# Fitting a nanobody to a Paenibacillaceae DUF559 protein

An exposed patch of leucines and methionines bordered by charged residues poses a double problem: a binder must cover the nonpolar surface while satisfying any polar groups it shields from water. Here that patch belongs to a DUF559 domain-containing protein from Paenibacillaceae, and the binder is a nanobody. All structures and effects on binding are computed estimates that await experimental testing.

Target sequence: MDHRFETAYERMMEKALADSSSERKRRLLEKAQAEKTMLANVWWPAVGHLDDLHPEYEMADFKGGTRFADYAYLPPLPFRLIVEIDGFGPHWRDVSRWKFADDLQRQNHLLIEGWNILRFAFDDINEKPRRCQRSLLMGLAKWGGMLKTGQLALDVYDPFGKKDAV

Starting nanobody: QVQLQESGGGLVQPGGSLRLSCAASGSILFISSMGWYRQAPGKQREQVATIYYPGTTDYADSVKGRFTISRDNAKNTVYLQMNSLKPEDTAVYYCNARFLTVDSELQDSWGQGTQVTVSS

Co-folded model of the target and the binder:
């Protein structure tokens, strides 16, 4: 495991735990291994740092209650992104048909509220991490509003020089 | 095809400065990082400095405070400003980039390297 990754991960988790509700703290600790695996296999190899990434991001739901996203990415850029890790089998909670329907409505509400969303199957994170990395980078390029065919991404990422259809 | 072209290496005295450039060209959709590595004779290649999307930088401890990585979006170029050079900085310096092509293929590319020699 990359030493720089471990240091960045520890800093991110310390920040997240320091100012968290007790429910968020519980979720951070319960889900730490799966959520760390996504960072190690997908996010870190693709992006190279964990700045502006918020694990178990707490937000209001439509009914005035609280809901959590596995990750929110909130860079100083004109977009925001939810990243979800979807499990299958005994490592994730069993899915009833009611829970499945609720999950779909949750996603619809996030989209209506203006979130961008990426969802990765836990098996893909372990077995096909480069496919996940590709999807992540394509999303970042498009949602940054700077995607430009045939040009260096550093140029197309200029927040003041946005010219391309993405 | 994506091509990385380094320039700016050379011979310099201790305490001097050099500025390396790395220009990227080709069918690039998105670059997630660009950086500099170096390799001295008989040693393993080591990371020197990297700039990551959307702007975070990372430096090897041995060069912190002396080297600065930056980018020029208009020229598709990343720079390494090397100040207070020491004989220990003598190496071949390689540019590296991680990117998506316009065909959405994830690739890593390396330049051919540029020699930096620090001696009296």
């Amino acid at each position: 495991m990359d030493h720089r990754f471990e240091t960045a991960y520890e800093r991110m988790m310390e920040k997240a735990l320091a100012d968290s509700s007790s429910e968020r703290k519980r979720r951070l600790l319960e889900k730490a291994q799966a959520e760390k695996t996504m960072l190690a296999n997908v996010w870190w190899p693709a992006v190279g740092h964990l700045d502006d990434l918020h694990p178990e991001y707490e937000m209001a739901d439509f009914k005035g209650g609280t809901r959590f996203a596995d990750y929110a990415y909130l860079p100083p850029l004109p977009f925001r992104l939810i990243v979800e890790i979807d499990g299958f089998g005994p490592h994730w909670r069993d899915v009833s048909r009611w829970k499945f329907a609720d999950d779909l409505q949750r996603q619809n509400h996030l989209l209506i509220e203006g979130w961008n969303i990426l969802r990765f199957a836990f098996d893909d994170i372990n077995e096909k991490p480069r496919r996940c990395q590709r999807s992540l980078l394509m999303g970042l390029a498009k949602w940054g509003g700077m995607l430009k065919t045939g040009q260096l991404a550093l140029d197309v990422y200029d927040p003041f020089g946005k010219k391309d259809a993405v | 095809q994506v091509q990385l072209q380094e320039s700016g290496g050379g011979l310099v005295q201790p305490g001097g400065s050099l500025r390396l450039s790395c220009a990227a060209s080709g069918s690039i959709l998105f670059i997630s990082s660009m950086g500099w590595y170096r390799q001295a004779p008989g040693k393993q290649r080591e990371q020197v400095a990297t700039i990551y999307y959307p702007g975070t930088t990372d430096y090897a401890d041995s060069v912190k405070g002396r080297f600065t990585i930056s980018r020029d979006n208009a020229k598709n170029t990343v720079y390494l400003q090397m100040n207070s050079l020491k004989p220990e900085d003598t190496a071949v310096y390689y540019c590296n980039a991680r990117f998506l092509t316009v065909d959405s293929e994830l690739q890593d590319s390396w330049g051919q390297g540029t020699q930096v020699t620090v001696s009296s």

Numbering runs sequentially along each chain, not by an antibody scheme. Initially, the binder's CDR1 loop rests against target Leu137, Leu140 and Ala141. CDR2 meets target Arg4, His49, Asp51 and Leu77, while CDR3 lies along the helical stretch from Arg130 to Met138. Each step edits the working design, the best so far, and is compared with it.

## CDR1 and CDR2 around Ala46 and His49

Owing to I28E/Y52Q/P54Y, the complex is predicted to weaken greatly. Before the edits, binder Ile28 packs against target Leu152, Tyr52 against Gly48 and His49, and Pro54 against Leu77. The variant has no reliable placement, so its contacts are unknown and the edits cannot be separated. All are discarded.

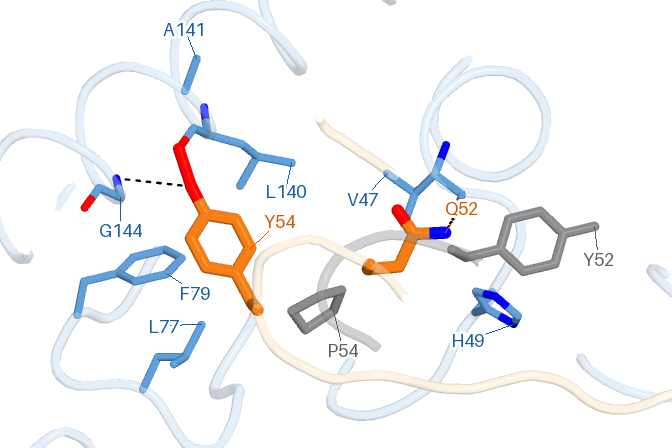
Y52Q/P54Y near target His49, Leu77 and Leu140, with old side chains in gray, new ones in orange and target residues in blue. In every panel, a dashed line is a polar contact in that particular model; the text counts only contacts that most of the models share.

If S32N is applied, binding is expected to go down. Binder Ser32 hydrogen-bonds to the backbone of target Ala46 and touches Leu137. Asparagine is also polar but larger, and with it the model finds no convincing pose, perhaps because space is tight. Serine stays.

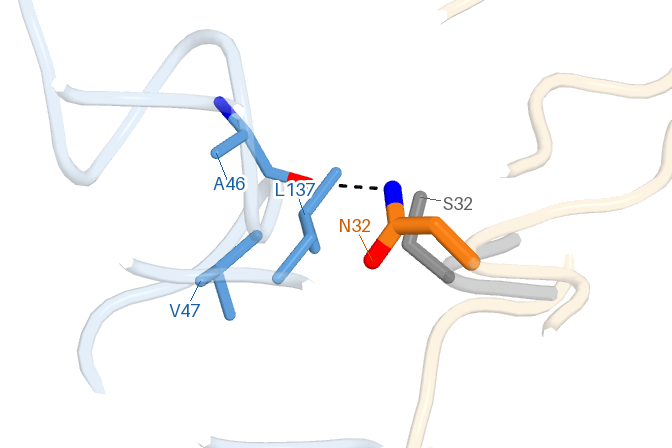
S32N beside target Ala46, Val47 and Leu137.

## Asp51 and the helical face

For T56H/L100I, the computed call is favorable. Binder His56 keeps threonine's hydrogen bond to target Asp51 and its contact with His49, and adds packing against Asp51. Ile100 still meets target Arg134 and Leu137, though not Met138. The binder also shifts, ending a like-charge approach between its Arg98 and target Arg130, which may help. Both edits enter the working design.

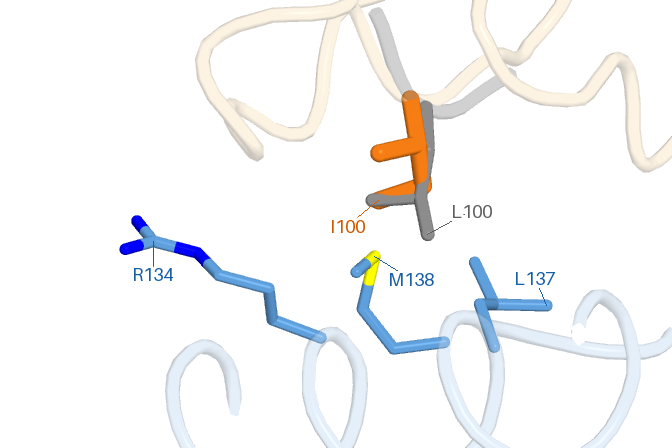
L100I beside target Arg134, Leu137 and Met138.

Under L106Y, the predicted interaction is disfavored. Binder Leu106 packs against target Arg130 and Gln133, with a backbone hydrogen bond to Arg130. Tyrosine hydrogen-bonds to Gln133 but leaves Arg130, and binder Phe30 slides from target Ala141 toward Arg134 and Met138. The larger ring seems to displace the binder, so leucine remains.

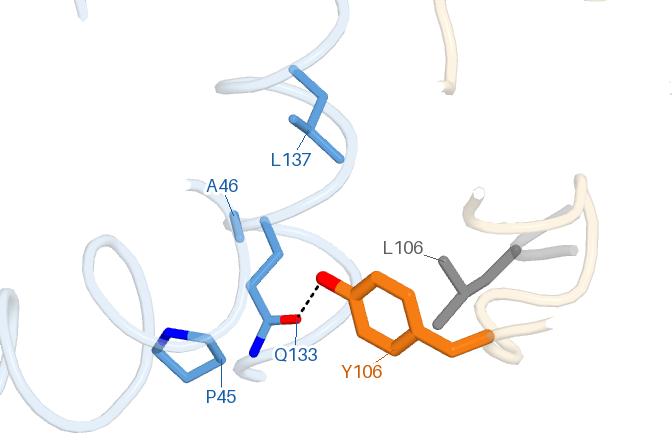
L106Y near target Pro45, Gln133 and Leu137, with the old binder overlaid on the new pose.

The modeled outcome of L29W/H56T is a loss of binding. Binder Trp29 reaches target Met138 and Ala141, where leucine had no steady contact. Returning to Thr56, however, gives up packing on target Asp51, and binder Arg98 again approaches target Arg130. Added surface evidently does not guarantee a gain, and neither edit is kept.

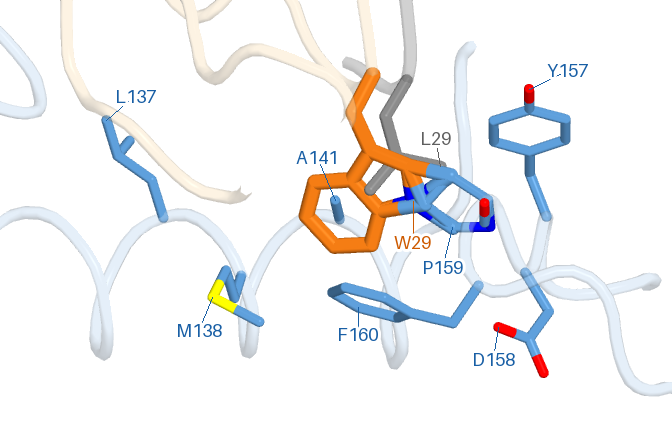
L29W near target Leu137, Met138 and Ala141.

## The CDR1 and CDR2 loops over the nonpolar patch

Owing to L29A/F30Y/S32D, the modeled complex weakens sharply. In the working design, binder Phe30 packs against target Leu137, Ala141 and Met146, and Ser32 touches Leu137. A hydroxyl and a carboxylate could be costly to bury here, though without a trustworthy pose this remains an inference. The set is dropped.

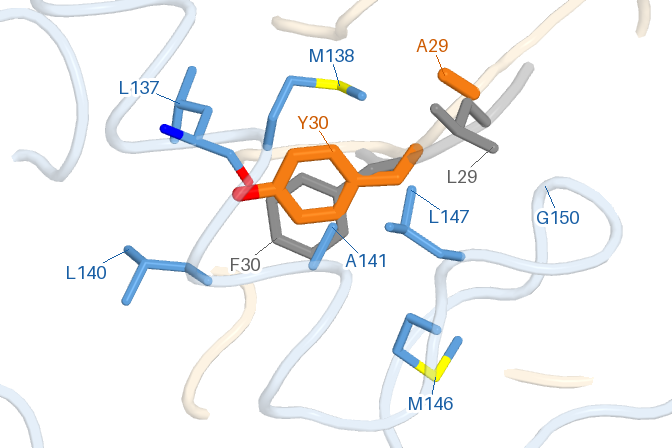
F30Y/L29A near target Leu137, Ala141 and Met146, with the variant overlaid on the earlier pose.

If S32T/P54N is applied, predicted binding falls steeply. Threonine adds a methyl at the binder position touching target Leu137, while asparagine replaces the rigid, nonpolar proline against Leu77. No dependable pose emerges to show which matters more, and both are rejected.

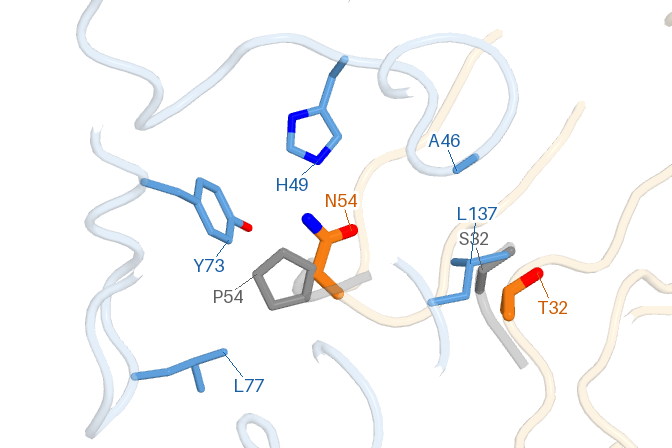
P54N/S32T near target Ala46, Leu77 and Leu137.

For L29W/F30L/Y52E, the computed call is strongly unfavorable. The binder gains bulk at position 29 and loses both the Phe30 ring on the nonpolar patch and the Tyr52 ring against target Val47, Gly48 and His49. Those losses are plausible causes, but the variant's placement is too uncertain to tell. The working design stands.

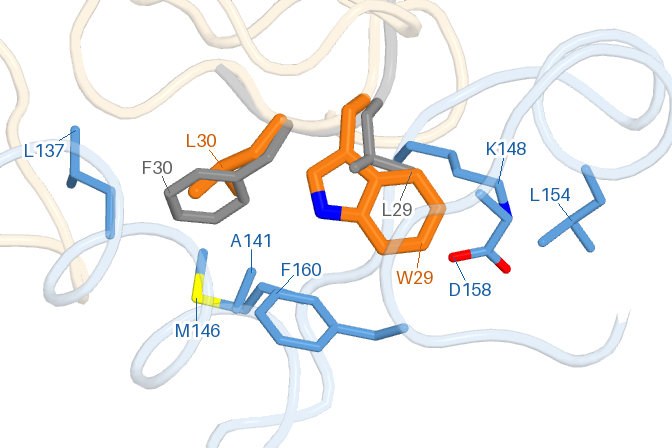
L29W/F30L near target Leu137, Ala141 and Met146.

Under G55D, the interaction is predicted to be favored. Neither glycine nor aspartate at this CDR2 position makes steady target contact. The pose shifts, and binder Gln47 gains a hydrogen bond to target Arg4. The effect may be indirect, through loop shape, since local contacts do not explain it. Asp55 is carried forward.

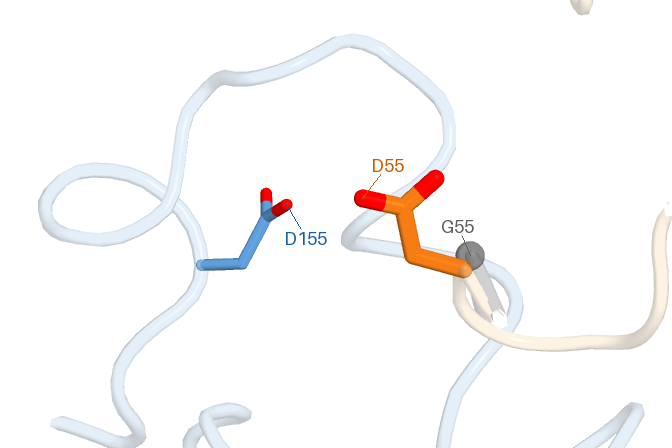
G55D with target Asp155.

## Leu77, Leu137 and the CDR3 edge

The expected outcome of Y53L/I100V is a loss of binding. Binder Tyr53 packs against target Leu77 and Leu140 and makes a backbone hydrogen bond to His49, whereas leucine reaches only Met146. Val100 loses isoleucine's contacts with target Arg134, Leu137 and Met138. Both smaller side chains may underfill their sites, and neither is retained.

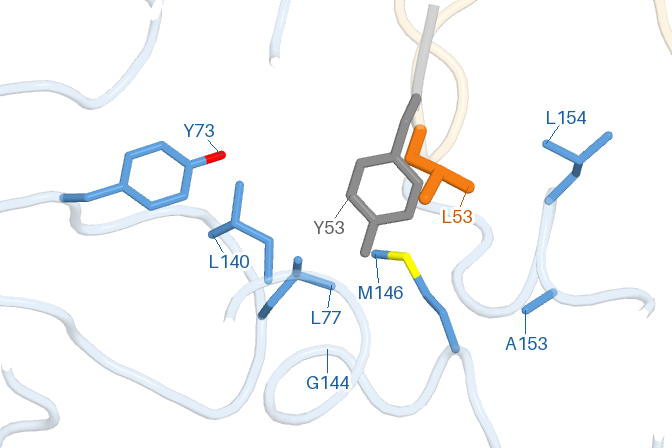
Y53L among target Leu77, Leu140 and Met146.

With I100L, the complex is predicted to hold about as before. Either isomer at binder position 100 packs against target Arg134, Leu137 and Met138, so branching seems to matter little. This suggests that His56 supplied the earlier gain from T56H/L100I. Ile100 stays.

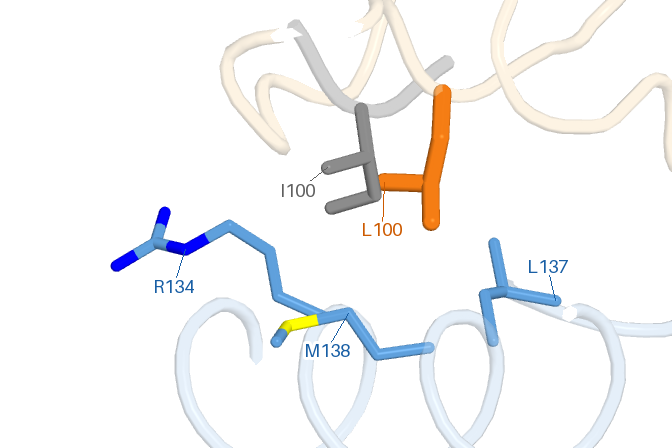
I100L against target Arg134, Leu137 and Met138.

If S104N/L106R is applied, binding is expected to drop. Binder Asn104 still touches target Met138 but lacks serine's backbone hydrogen bond to Arg134. Arg106 hydrogen-bonds to target Gln133 and the Pro45 backbone, yet abandons leucine's packing on Arg130 and Arg134. Binder Ser32 also loses its contacts. The new bonds apparently fail to compensate, and the pair is discarded.

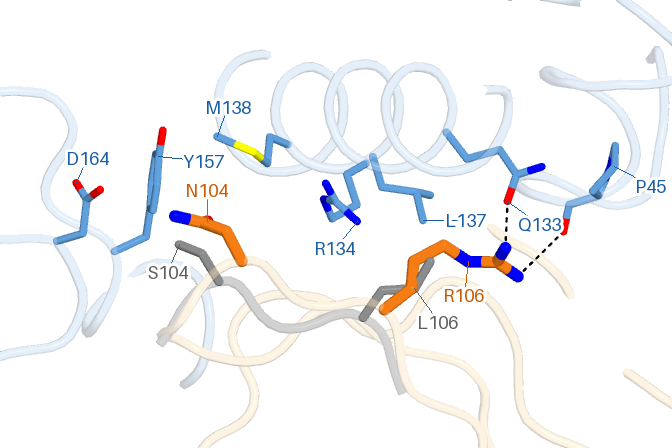
L106R/S104N near target Pro45, Gln133 and Arg134, with the old binder overlaid on the new pose.

## Side chains facing Ala141 and the His49 loop

For F30P, the computed call is unfavorable. Binder Phe30 currently covers target Leu140 and Ala141, while proline settles against Arg134, Leu137 and Met138. In the shifted pose, binder Ser32 leaves target Leu137 and Tyr52 leaves His49. Proline's shorter reach or backbone constraint could be responsible, and phenylalanine remains.

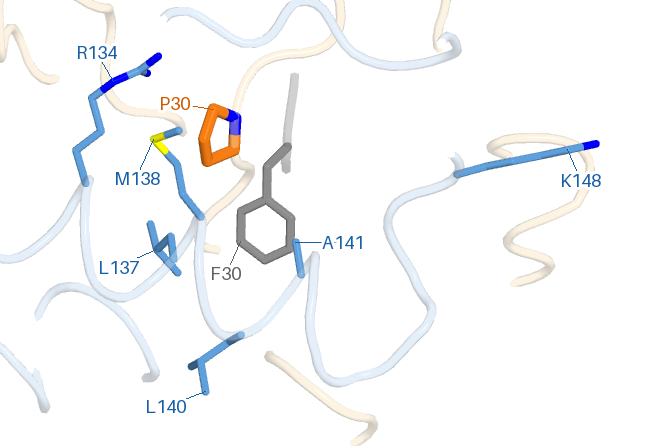
F30P near target Leu137, Met138, Leu140 and Ala141.

Under L29I/Y52F/D58Q, the modeled interaction is disfavored. Binder position 29 only grazes the target either way. Phe52 keeps target Gly48 but trades His49 for Val47. Gln58 replaces aspartate's salt bridge to target Arg4 with hydrogen bonds to Arg4 and the Gly48 backbone. Losing the charge pair or the His49 contact may explain the result, and the edits are dropped.

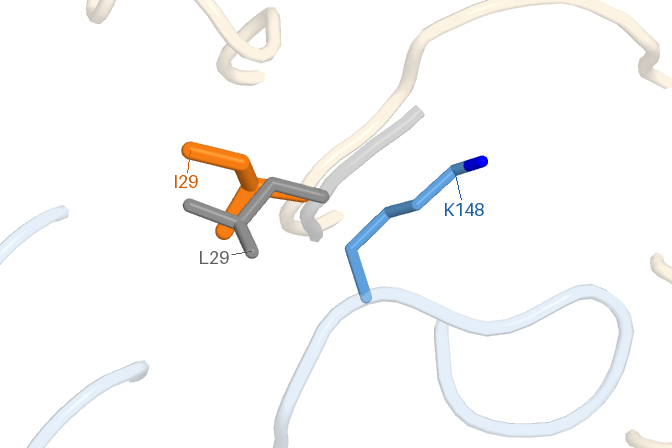
L29I near target Lys148, with the old binder overlaid on the new pose.

The predicted outcome of Y53G/H56Y is a loss of binding. Binder Gly53 merely brushes target Met146, giving up the packing on Leu77 and Leu140 and the backbone bond to His49. Tyr56 touches target His49 but loses Asp51. CDR2 thus appears loosened at both positions, and neither edit is kept.

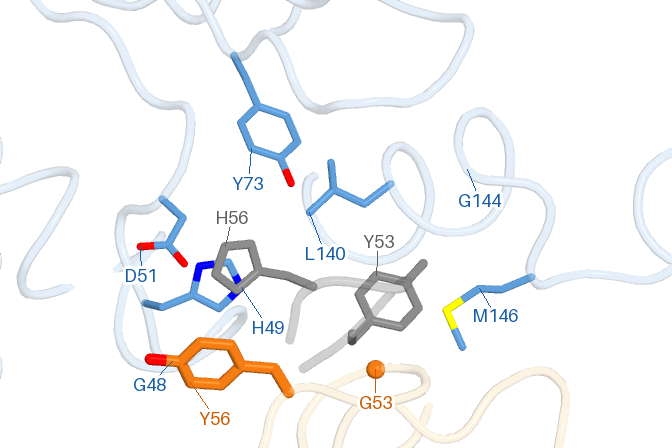
Y53G/H56Y near target His49, Asp51, Leu140 and Met146.

Owing to H56Y/E105Q, the complex is expected to weaken. Binder Tyr56 packs against target His49 and Asp51 but again lacks histidine's hydrogen bond. Neutral Gln105 gives up glutamate's salt bridge to target Arg134. Either loss could contribute, and the working design is unchanged.

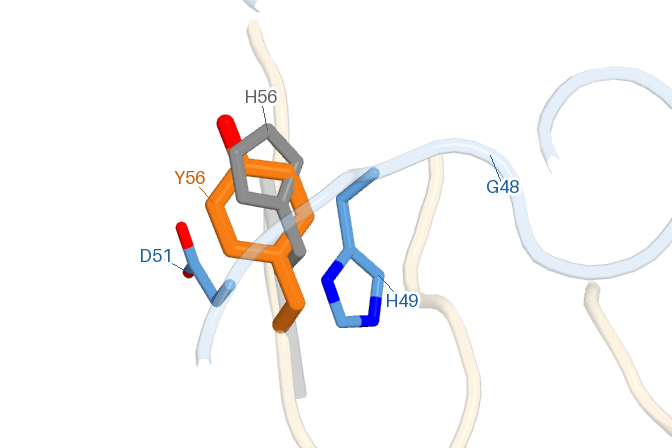
H56Y beside target Gly48, His49 and Asp51.

## The helix from Arg130 to Gly144

If F30I/I31T/S32A is applied, modeled binding goes down. Binder Ile30 keeps target Ala141 but exchanges Leu140 for Met138 and Leu147, while position 31 still has no steady contact. Ala32 touches target Leu137 but has no hydroxyl to bond with the Ala46 backbone, suggesting that smallness alone is insufficient. All are set aside.

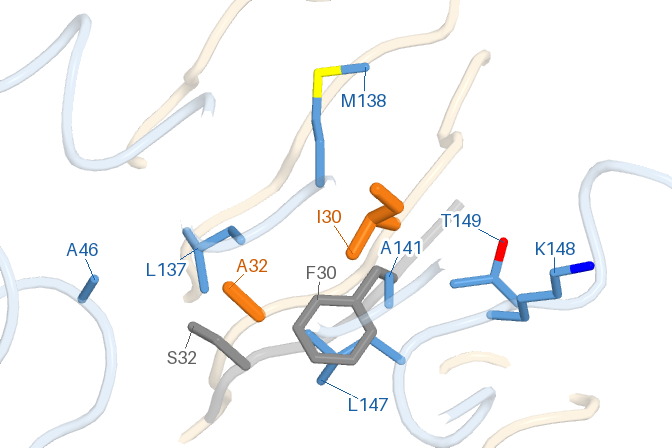
F30I/S32A near target Ala46, Leu137, Met138 and Ala141.

For Y53F/F99G/E105D, the computed call is strongly favorable. Binder Phe53 preserves tyrosine's contacts and adds target Gly144 and Met146, nonpolar surroundings that plausibly suit a ring without a hydroxyl. Position 99 has no steady contact before or after. Asp105 gives up the salt bridge to target Arg134 and packs against Arg130.

Meanwhile, the backbones of binder Thr101 and Val102 gain hydrogen bonds to target Arg134, and Leu106 reaches Pro45. Glycine's flexibility may let CDR3 settle this way, but no edit can be credited alone. All are adopted.

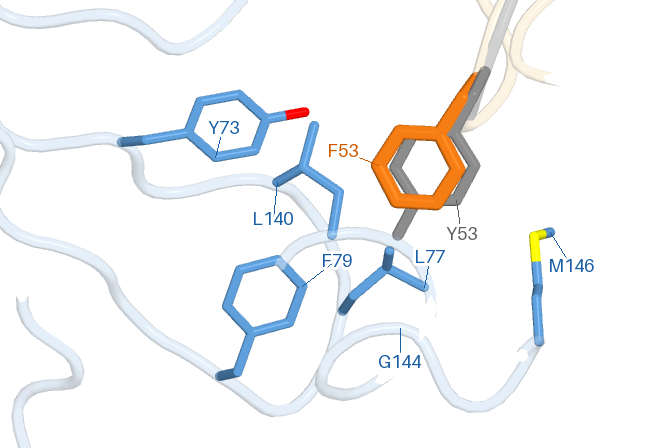
Y53F among target Leu77, Leu140, Gly144 and Met146.

## The whole interface

The best design carries Y53F/G55D/T56H/F99G/L100I/E105D. Its modeled interface is confident, and it is predicted to bind far better than the starting nanobody.

Final nanobody: QVQLQESGGGLVQPGGSLRLSCAASGSILFISSMGWYRQAPGKQREQVATIYFPDHTDYADSVKGRFTISRDNAKNTVYLQMNSLKPEDTAVYYCNARGITVDSDLQDSWGQGTQVTVSS

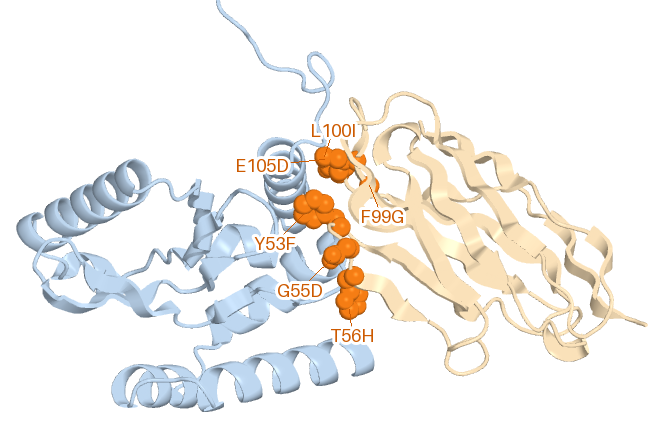
The final complex, with the target in pale blue, the binder in pale orange and side chains that differ from the start as orange spheres.

The predictions favor covering the target's nonpolar patch with binder Phe30 over Leu137 and Ala141, Phe53 over Leu77, Leu140 and Met146, and isoleucine or leucine at position 100 against Arg134 and Leu137. Around these, they favor a small hydroxyl at Ser32 for the target's Ala46 backbone, Tyr52 beside His49, Pro54 on Leu77 and His56 bonded to Asp51. Asp55 is preferred despite lacking steady contact.

Along the target's arginine-rich edge, the favored CDR3 includes Gly99 and Asp105, keeps Leu106 and offers backbone hydrogen bonds to Arg130 and Arg134, with no salt bridge from position 105 required. Although many edits appear only in combination, the predictions advise against enlarging binder Ser32, removing the aromatic rings at positions 30, 52 and 53, shortening position 100, or placing tyrosine or arginine at 106.